# Interface swaps in a minibinder for an ATP-dependent DNA helicase

The target is an ATP-dependent DNA helicase from Asteroideae, possibly a single domain of it.

Target sequence: MFGQQLRDVFVTILMFCDVSRSLKLCEENWEFLSEDILHKKRKMFDYPNLELTDEQLQNYCLVEIQELLNRYERSLQDFQDLPLPDPMLLTNMDNRLIREALDYDMKKSKIEHQELHSLLNPEQRLIYEEVIEPVNGKKGNFYFVYGPGGTGKTFLYNTIISWLRSERKIMLNCRRIFRRENGT

Starting binder sequence: SEEDEEEIERRVERLRAIFEKLAAGERISKEELEALLQAPARDPDGRAREAAAKALGGMSDEQVEQLSAMLASQFKGYSEEEIDRAIARL

A model of the two together, with the target as the first chain:
């Protein structure tokens, strides 16, 4: 991805070469500077259908540049003509992206569950129904902790997990991202 | 030593030549890009220089040309005073 490499070079030049027209650099090259950001956000939220406007991309790009500058104890504020990322816009965007990613995960898990459930053999189906029956009787609450057999690779285990994710009873992938952003 | 001071002066002259090319809108070579990115003296751990070298080393020939064009566009029309300030910060 050229965008990450370009941002590293841009930050070096910005810090050390006294660029008098740093706004021009952003305006003329923002597409290249932000080239990988949509892909990074889709991966971060596990949401391949995520879309971003040009304004949203520019703001996330500015955050990436700010983070690079911070590694060297500098800030976008040190550069008089550069815009600052809008913290309210970014917070609202992150909250929206989290909700959309959770909705996508729920729908994907529902499809995956339907597929895996249809492939259960009779013995697996009996176990599945014994495990799930107590959970479904307590809608909206999940109290049963299913102890793993050590690997978590069993077809039955994945079928159960896909159901639990489709009903928003567990959020394994998004929980880490959600906690980092909401723990403040 | 006095030989070290002469080497520093040669580096400054090379950097000025690079900035003069960029100010004229001319593209620079990969070697000139490397010299520019390795110039910062205020990088005490070498962290910024190392990151820049890794980034440049991971670029294809087409990406290096695109970076060179970007820099030429950025610095095009710089005055001698602007070039002097840029070099002084290094």
């Amino acid at each position: 991805m050229f965008g990450q490499q370009l941002r590293d070079v841009f930050v070096t030049i910005l810090m050390f070469c006294d660029v008098s027209r740093s706004l021009k650099l952003c305006e003329e090259n923002w597409e290249f500077l932000s080239e990988d950001i949509l892909h990074k956000k889709r991966k971060m939220f596990d949401y391949p259908n995520l879309e971003l406007t040009d304004e949203q991309l520019q703001n996330y790009c500015l955050v990436e540049i700010q983070e690079l500058l911070n590694r060297y104890e500098r800030s976008l504020q040190d550069f008089q003509d550069l815009p600052l990322p809008d913290p309210m816009l970014l917070t609202n965007m992150d909250n929206r992206l989290i909700r959309e990613a959770l909705d996508y995960d729920m729908k994907k898990s529902k499809i995956e569950h339907q597929e895996l459930h249809s492939l259960l053999n009779p013995e697996q189906r009996l176990i599945y129904e014994e495990v799930i029956e107590p959970v479904n009787g307590k809608k909206g609450n999940f109290y049963f902790v299913y102890g793993p057999g050590g690997t978590g690779k069993t077809f039955l285990y994945n079928t159960i997990i896909s159901w639990l994710r489709s009903e928003r009873k567990i959020m394994l992938n998004c929980r880490r991202i959600f906690r980092r952003e909401n723990g403040t | 030593s006095e030989e070290d001071e002469e080497e520093i002066e040669r580096r400054v002259e090379r950097l000025r030549a690079i900035f003069e090319k960029l100010a004229a809108g001319e593209r620079i070579s990969k070697e000139e890009l490397e010299a520019l990115l390795q110039a910062p003296a205020r990088d005490p751990d070498g962290r910024a220089r190392e990151a820049a070298a890794k980034a440049l080393g991971g670029m294809s020939d087409e990406q290096v040309e695109q970076l060179s064009a970007m820099l030429a566009s950025q610095f095009k029309g710089y005055s001698e005073e602007e070039i002097d300030r840029a070099i002084a910060r290094l």

All structures and binding outcomes here come from computation, and none has been measured.

## Trial 1: L to E at position 36

The binder's L36, in helix 2, only grazes the target's C17. Once glutamate is introduced, the design is predicted to become a much weaker binder, and the starting sequence remains the incumbent, the best design so far. No reliable bound structure emerges. So slight a contact does not explain the loss, though a charge may be unwelcome in nonpolar surroundings.

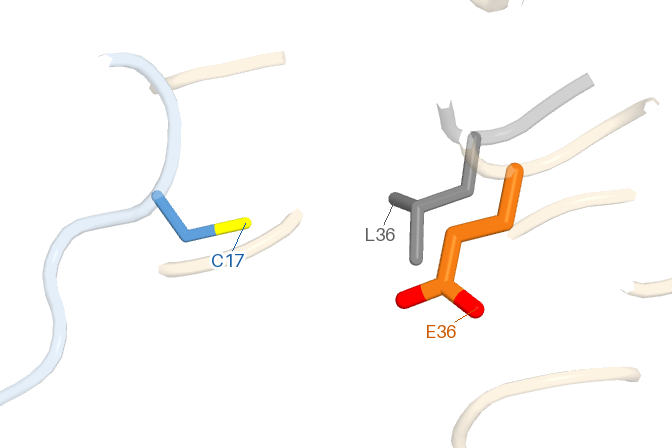
L to E at position 36 near target C17, with the old side chain gray, the new one orange and target residues blue. Here and below, any dashes link polar atoms that lie close in one sampled model; the description keeps to bonds found in a majority of the models.

## Trial 2: A to L at position 51, M to W at position 59, Y to M at position 78

Binder A51, in helix 3, brushes target Y72. Two loop residues also change: M59 rests on target F2 and Q5, while Y78 hydrogen-bonds to target S20 and leans on R21. The variant's predicted affinity decreases sharply, and the swaps are dropped. Its placement is uncertain. Tryptophan may crowd position 59, or methionine may be too nonpolar at 78.

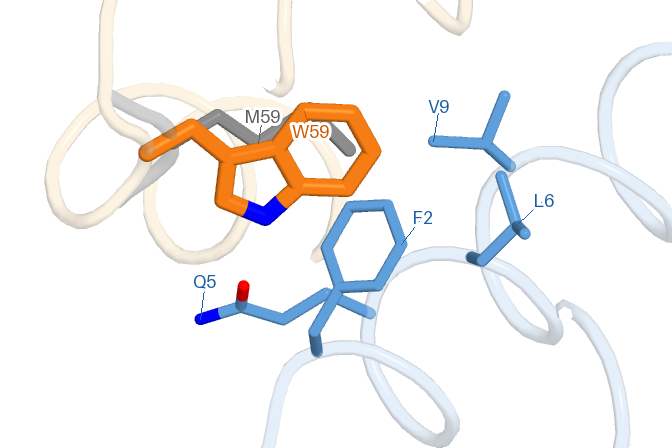
M to W at position 59, with target F2, Q5, L6 and V9.

## Trial 3: Q to V at position 74

Binder Q74, in helix 4, contacts target V19 and L25 and hydrogen-bonds to the backbone of R21 and L25. Relative to the incumbent, valine seems to leave modelled complex formation about unaffected, and it is not adopted. V74 retains only the contact with L25, suggesting that the hydrogen bonds bring little net benefit in this pose.

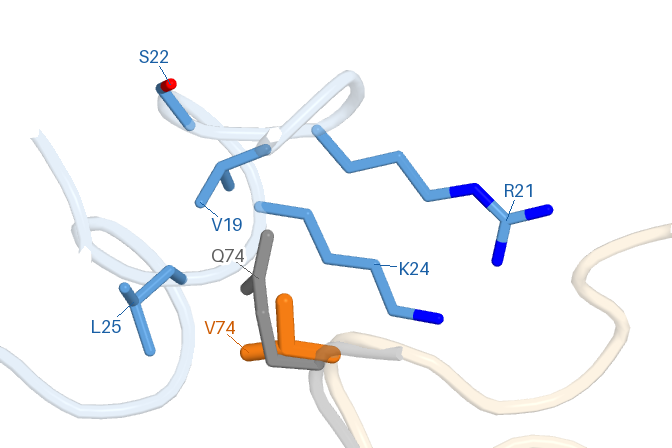
Q to V at position 74, with target V19, R21, S22, K24 and L25.

## Trial 4: Q to W at position 63, K to Y at position 76, G to E at position 77

Binder Q63, in helix 4, lies against target F2. In the following loop, K76 makes a backbone hydrogen bond to target R21, which G77 just reaches. The variant's computed affinity is far lower than the incumbent's, so it is set aside. No dependable pose is found. Added bulk or the loss of a flexible glycine could be responsible.

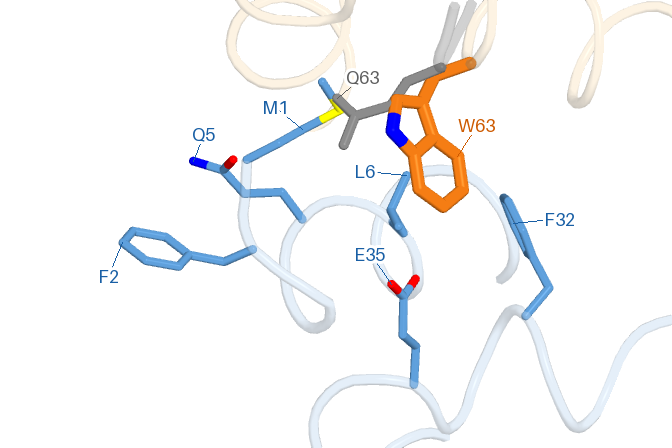
Q to W at position 63, with target residues including F2, Q5, L6 and F32.

## Trial 5: L to A at position 37, Q to H at position 63, E to M at position 82

Binder L37, in helix 2, covers target V9 and T12, and Q63 meets target F2. Binder E82, in helix 5, hydrogen-bonds to target S20 and forms a salt bridge with R21. In this mutant, predicted binding is greatly diminished, and the incumbent stands. The complex is poorly defined. Alanine plausibly leaves a hydrophobic gap, although no swap is tested alone.

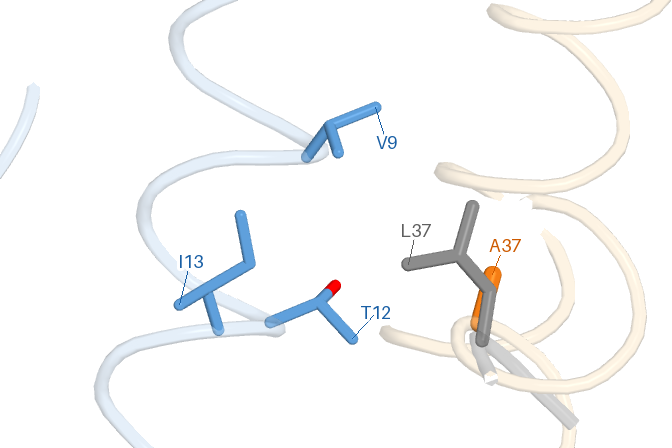
L to A at position 37, with target V9, T12 and I13.

## Trial 6: E to Q at position 34, P to R at position 40

Binder E34, in helix 2, has no consistent target contact, while the loop residue P40 sits against target F16. With both swaps introduced, the design is expected to bind far more weakly and is discarded. Its binding mode is unresolved. Replacing a compact, rigid proline with a long, charged chain may unsettle the loop beside F16.

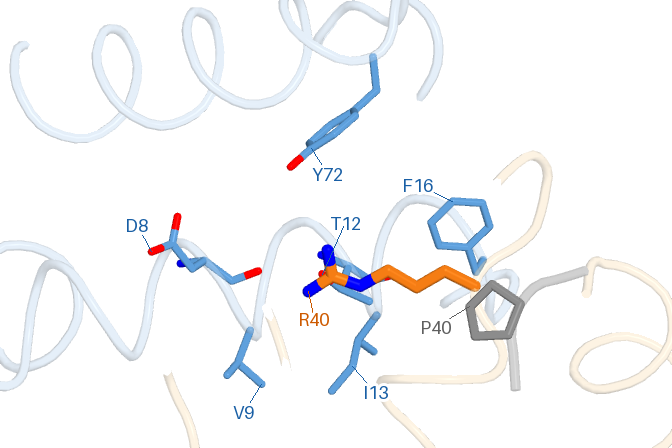
P to R at position 40, overlaid on the incumbent's pose, with target residues including T12, I13 and F16.

## Trial 7: A to E at position 48, M to F at position 59, L to M at position 71

Binder A48, in helix 3, nestles against target F16 and Y72. Binder M59 contacts target F2 and Q5, and L71, in helix 4, contacts target I13. The variant's predicted affinity decreases, and the incumbent stays. The model cannot place it with confidence. Glutamate may fit poorly beside two aromatic rings, and position 59 may again resist a rigid ring of its own.

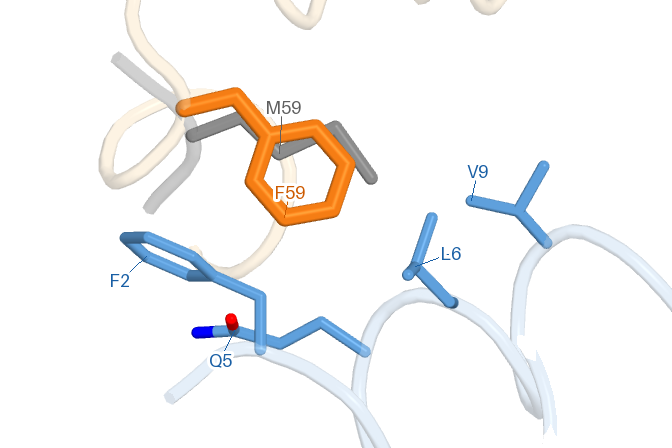
M to F at position 59, with target F2, Q5, L6 and V9.

## Trial 8: L to M at position 37, R to Q at position 85, R to K at position 89

Binder L37 touches target V9 and T12. In helix 5, R85 forms a salt bridge with target D18, and R89 lies against the same aspartate. Relative to the incumbent, these swaps seem to strongly disfavor modelled complex formation, and none is kept. No trustworthy pose results. The loss could reflect the removed charge at 85 or the loss of leucine's branched shape at 37.

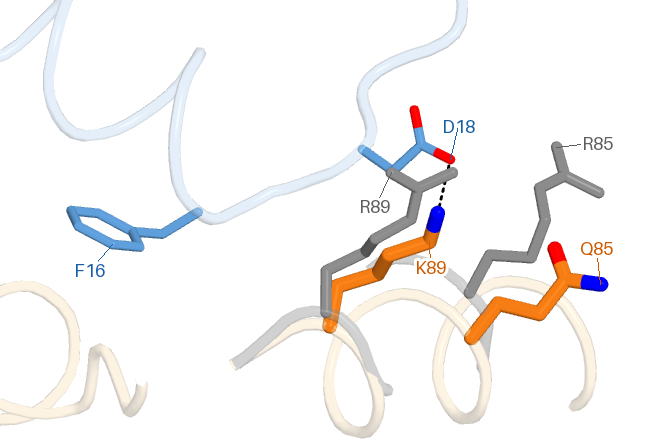
R to K at position 89 and R to Q at position 85, with target F16 and D18.

## Trial 9: P to R at position 40, R to K at position 42, G to A at position 57

Binder P40 contacts target F16, which its loop neighbor R42 skims. G57, in helix 3, has no lasting target contact. Predicted affinity is much lower than the incumbent's, and the variant is dropped. Its position on the target is unclear. Arginine at 40 is shared with trial 6, making it a suspect, though always in company with other swaps.

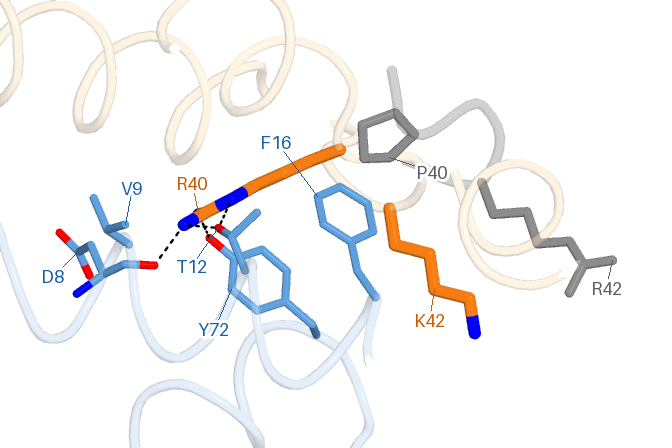
P to R at position 40 and R to K at position 42, with target residues including T12, F16 and Y72.

## Trial 10: M to H at position 70, K to R at position 76, L to S at position 90

Binder M70, in helix 4, fits against target L6, L25 and N29. Binder K76 bonds through its backbone to target R21, and the terminal L90 touches target F16. Computed binding of this mutant is heavily diminished, leaving the incumbent in place. No convincing complex forms in the model. Two hydrophobic side chains become polar, probably weakening the packing.

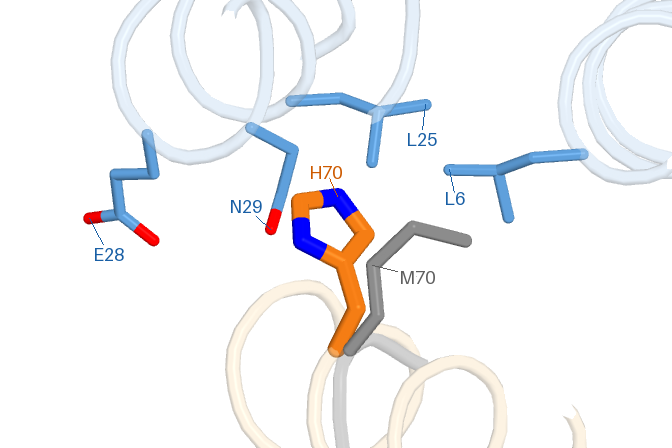
M to H at position 70, overlaid on the incumbent's pose, with target L6, L25, E28 and N29.

## Trial 11: Y to D at position 78

Binder Y78 hydrogen-bonds to the side chain and backbone of target S20 and rests on R21. Once aspartate is introduced, the design becomes a tighter predicted binder and the new incumbent.

D78 forms a salt bridge with target R21, and the pose shifts. Binder F19 and L36 now reach target F16, P40 moves from F16 to T12, and binder R47 loses target R71 and Y72. The gain belongs to this swap, but may arise from either the charge pairing or the repacking.

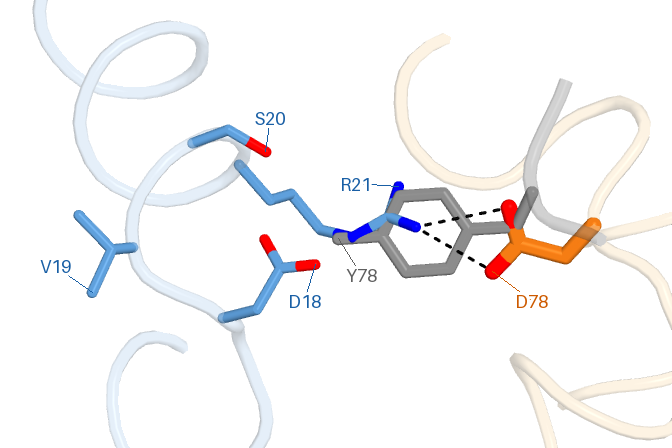
Y to D at position 78, with target D18, V19, S20 and R21.

## Trial 12: E to D at position 82

In the current pose, binder E82 makes no persistent target contact. The aspartate variant's predicted affinity is roughly maintained, and the incumbent keeps its glutamate. D82 likewise stays clear of the target, which probably explains why shortening the side chain matters little.

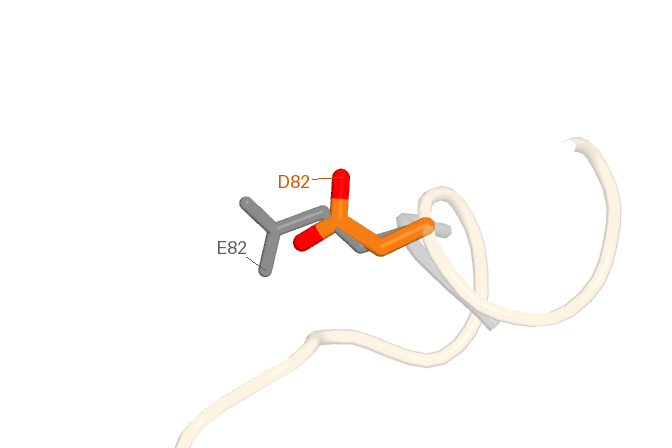
E to D at position 82, with no target residue near enough to be drawn.

## Trial 13: Q to I at position 66, D to Y at position 78, R to Q at position 89

Binder Q66, in helix 4, touches target F2, and D78 pairs with target R21. Binder R89 contacts target F16, C17 and D18, with a hydrogen bond to the F16 backbone and a salt bridge to D18. Relative to the incumbent, the swaps seem to favor predicted complex formation, and all three are carried forward.

I66 contacts target F2 and F32, the restored Y78 leans on R21, and Q89 lies against C17 and D18. The pose shifts again: binder F19 moves from target F16 to C17, while L36 and L37 leave F16 and V9, respectively, for I13. Isoleucine plausibly suits the two phenylalanines, but its share is unknown. Neither lost salt bridge appears essential.

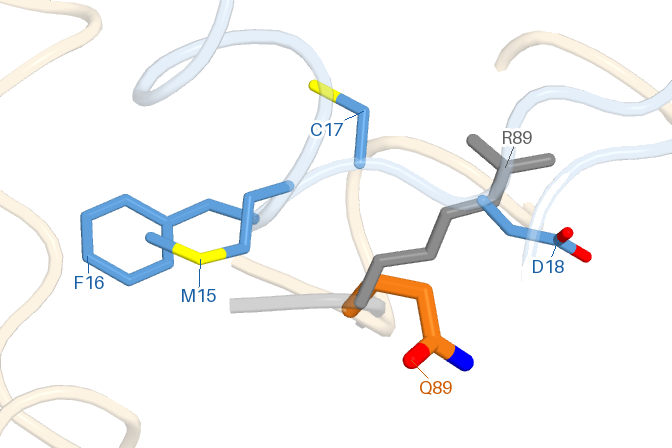
R to Q at position 89, with target M15, F16, C17 and D18.

## Trial 14: L to E at position 71, Q to L at position 89

Binder L71 now sits on target F10 and I13, and Q89 on target C17 and D18. The variant's modelled affinity is far lower than the incumbent's, and it is rejected. No reliable pose is obtained. Burying a carboxylate against hydrophobic residues is a likely cost, though leucine beside D18 may contribute.

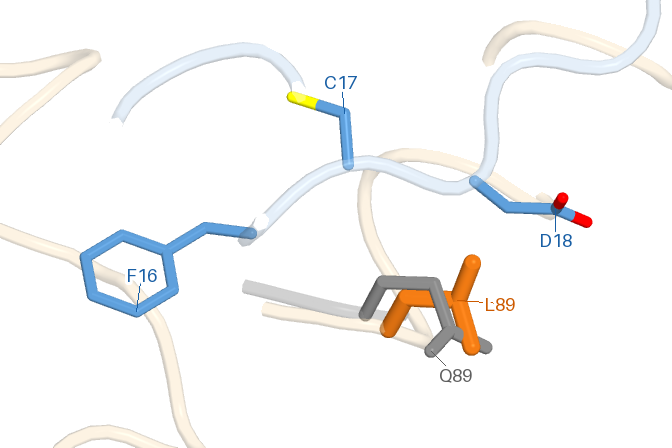
Q to L at position 89, overlaid on the incumbent's pose, with target F16, C17 and D18.

## Trial 15: K to A at position 76, E to D at position 82

Binder K76 makes its backbone hydrogen bond to target R21, and E82 once more engages target S20 and R21. In this mutant, predicted binding is enhanced, and it becomes the incumbent.

A76 has no regular target contact, and D82 trades the polar links for contact with target V19. Binder D45 gains contact with target F16, and Q89 hydrogen-bonds to the F16 backbone. Shorter side chains may let this region settle closer. Aspartate at 82 was neutral in trial 12, but in a different pose, so alanine cannot take sole credit.

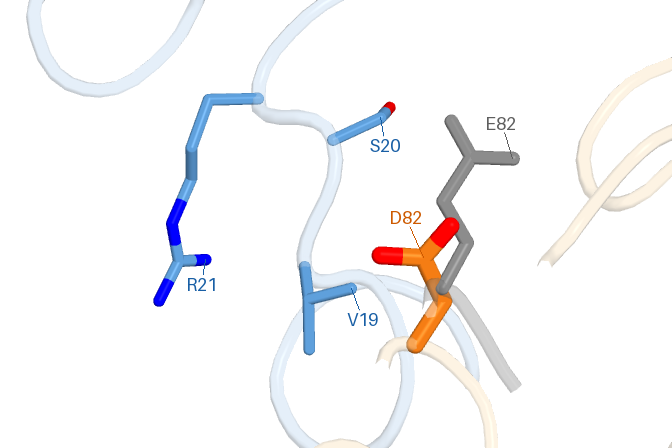
E to D at position 82, with target V19, S20 and R21.

## Trial 16: I to S at position 66, Y to I at position 78, L to Y at position 90

Binder I66 contacts target F2 and F32, and L90 contacts target F16 and C17. Binder Y78 lies on target V19 and S20, hydrogen-bonding to their backbone and to D18. With these swaps introduced, the design is predicted to bind much more weakly, and the incumbent holds. The pose is uncertain. Serine offers little hydrophobic surface and isoleucine has no hydroxyl, so either could contribute.

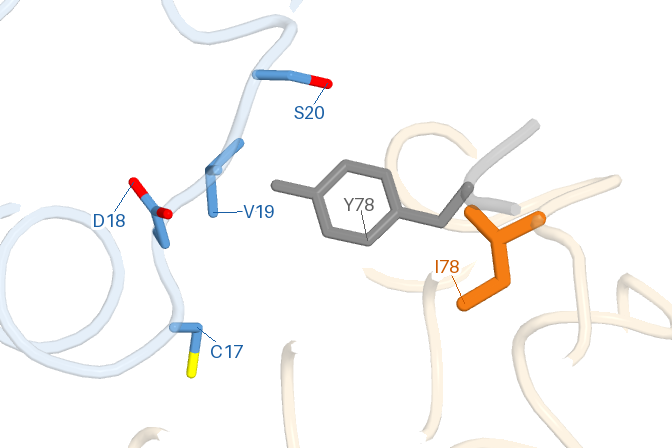
Y to I at position 78, with target C17, D18, V19 and S20.

## Trial 17: R to L at position 47, Y to F at position 78, L to Y at position 90

Binder R47, in helix 3, scarcely reaches target Y72. Binder Y78 hydrogen-bonds along target D18 to S20, and L90 rests on target F16 and C17. The variant's computed affinity decreases steeply, and it is not retained.

L47 contacts target Y72, F78 touches V19 and R21 without hydrogen bonds, and Y90 keeps only C17. Binder D43 replaces D45 against target F16, while Q74 and F75 lose target D18. The missing hydroxyl may matter, but tyrosine at 90, shared with trial 16, is also suspect.

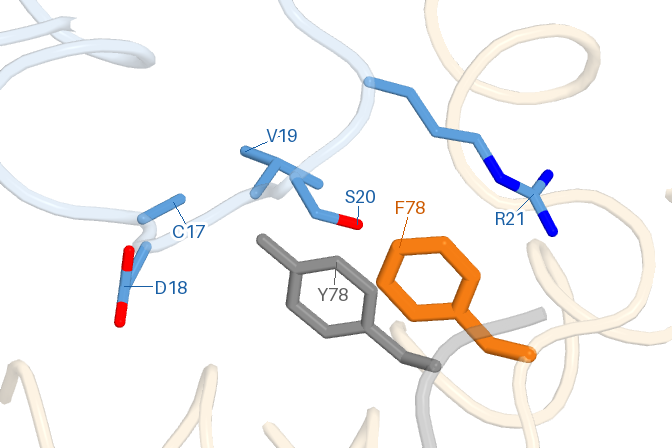
Y to F at position 78, with target C17, D18, V19, S20 and R21.

## Trial 18: F to R at position 75

Binder F75, in helix 4, lies across target I13, C17 and D18. Relative to the incumbent, arginine seems to strongly disfavor modelled complex formation, and phenylalanine stays.

R75 holds no stable target contact, despite the acidic D18 nearby. The pose shifts, with binder D45 and R49 leaving target F16 as F19 and A39 reach it, and binder Q74 losing target L14. This single swap suggests that the ring's nonpolar packing helps seat the binder.

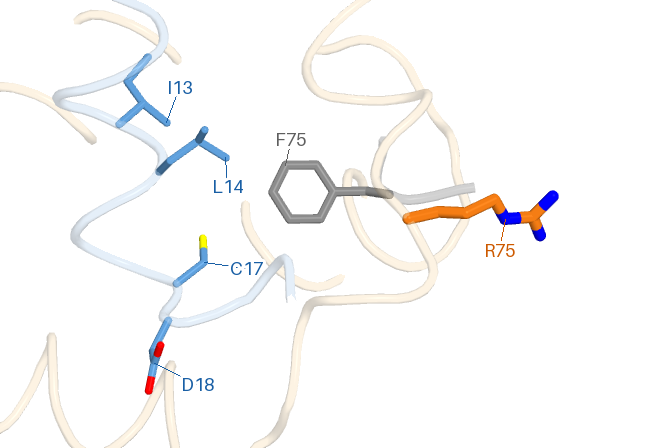
F to R at position 75, with target I13, L14, C17 and D18.

## The best design

The best design comes from trial 15, with a confidently modelled interface and much stronger predicted binding than the start. It carries Q to I at position 66, K to A at position 76, E to D at position 82 and R to Q at position 89. Position 78 has returned to tyrosine.

Final sequence: SEEDEEEIERRVERLRAIFEKLAAGERISKEELEALLQAPARDPDGRAREAAAKALGGMSDEQVEILSAMLASQFAGYSEEDIDRAIAQL

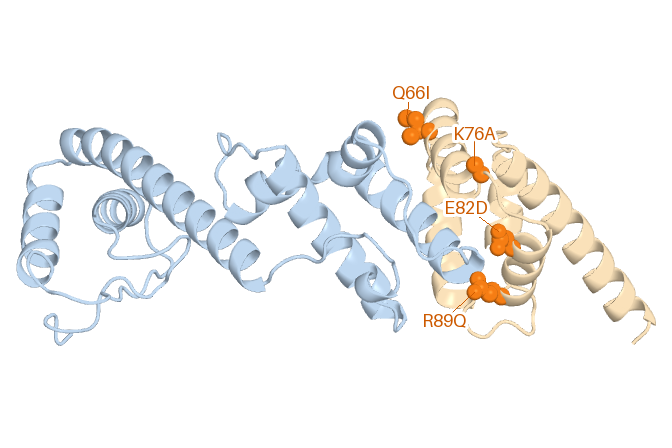
The final complex, with the target pale blue, the binder pale orange and side chains that differ from the start as orange spheres.

## What the target wants from a binder

The predictions favor hydrophobic coverage of the target's helical surface from F2 to C17, along with F32. Binder M59, I66, L67, M70, L71 and F75 form this core, with L36 and L37 on target I13 and the small A48 and L90 around target F16. The best support is for F75 and L36, where single swaps to charged residues cause large predicted losses.

Along the target's D18 to K24 loop, the predictions favor a polar group at binder position 78: tyrosine in the final pose, or aspartate paired with target R21 in an earlier one. Short side chains at 76 and 82 and glutamine at 89 accompany the gains, and the final interface has no salt bridge. Binder Q74 hydrogen-bonds to this loop, although it was replaceable in the starting pose.

The predictions argue against charged or polar replacements in the hydrophobic core. More tentatively, since these swaps occur only in combinations, they disfavor arginine at 40, aromatic rings at 59, nonpolar side chains at 78 and tyrosine at 90.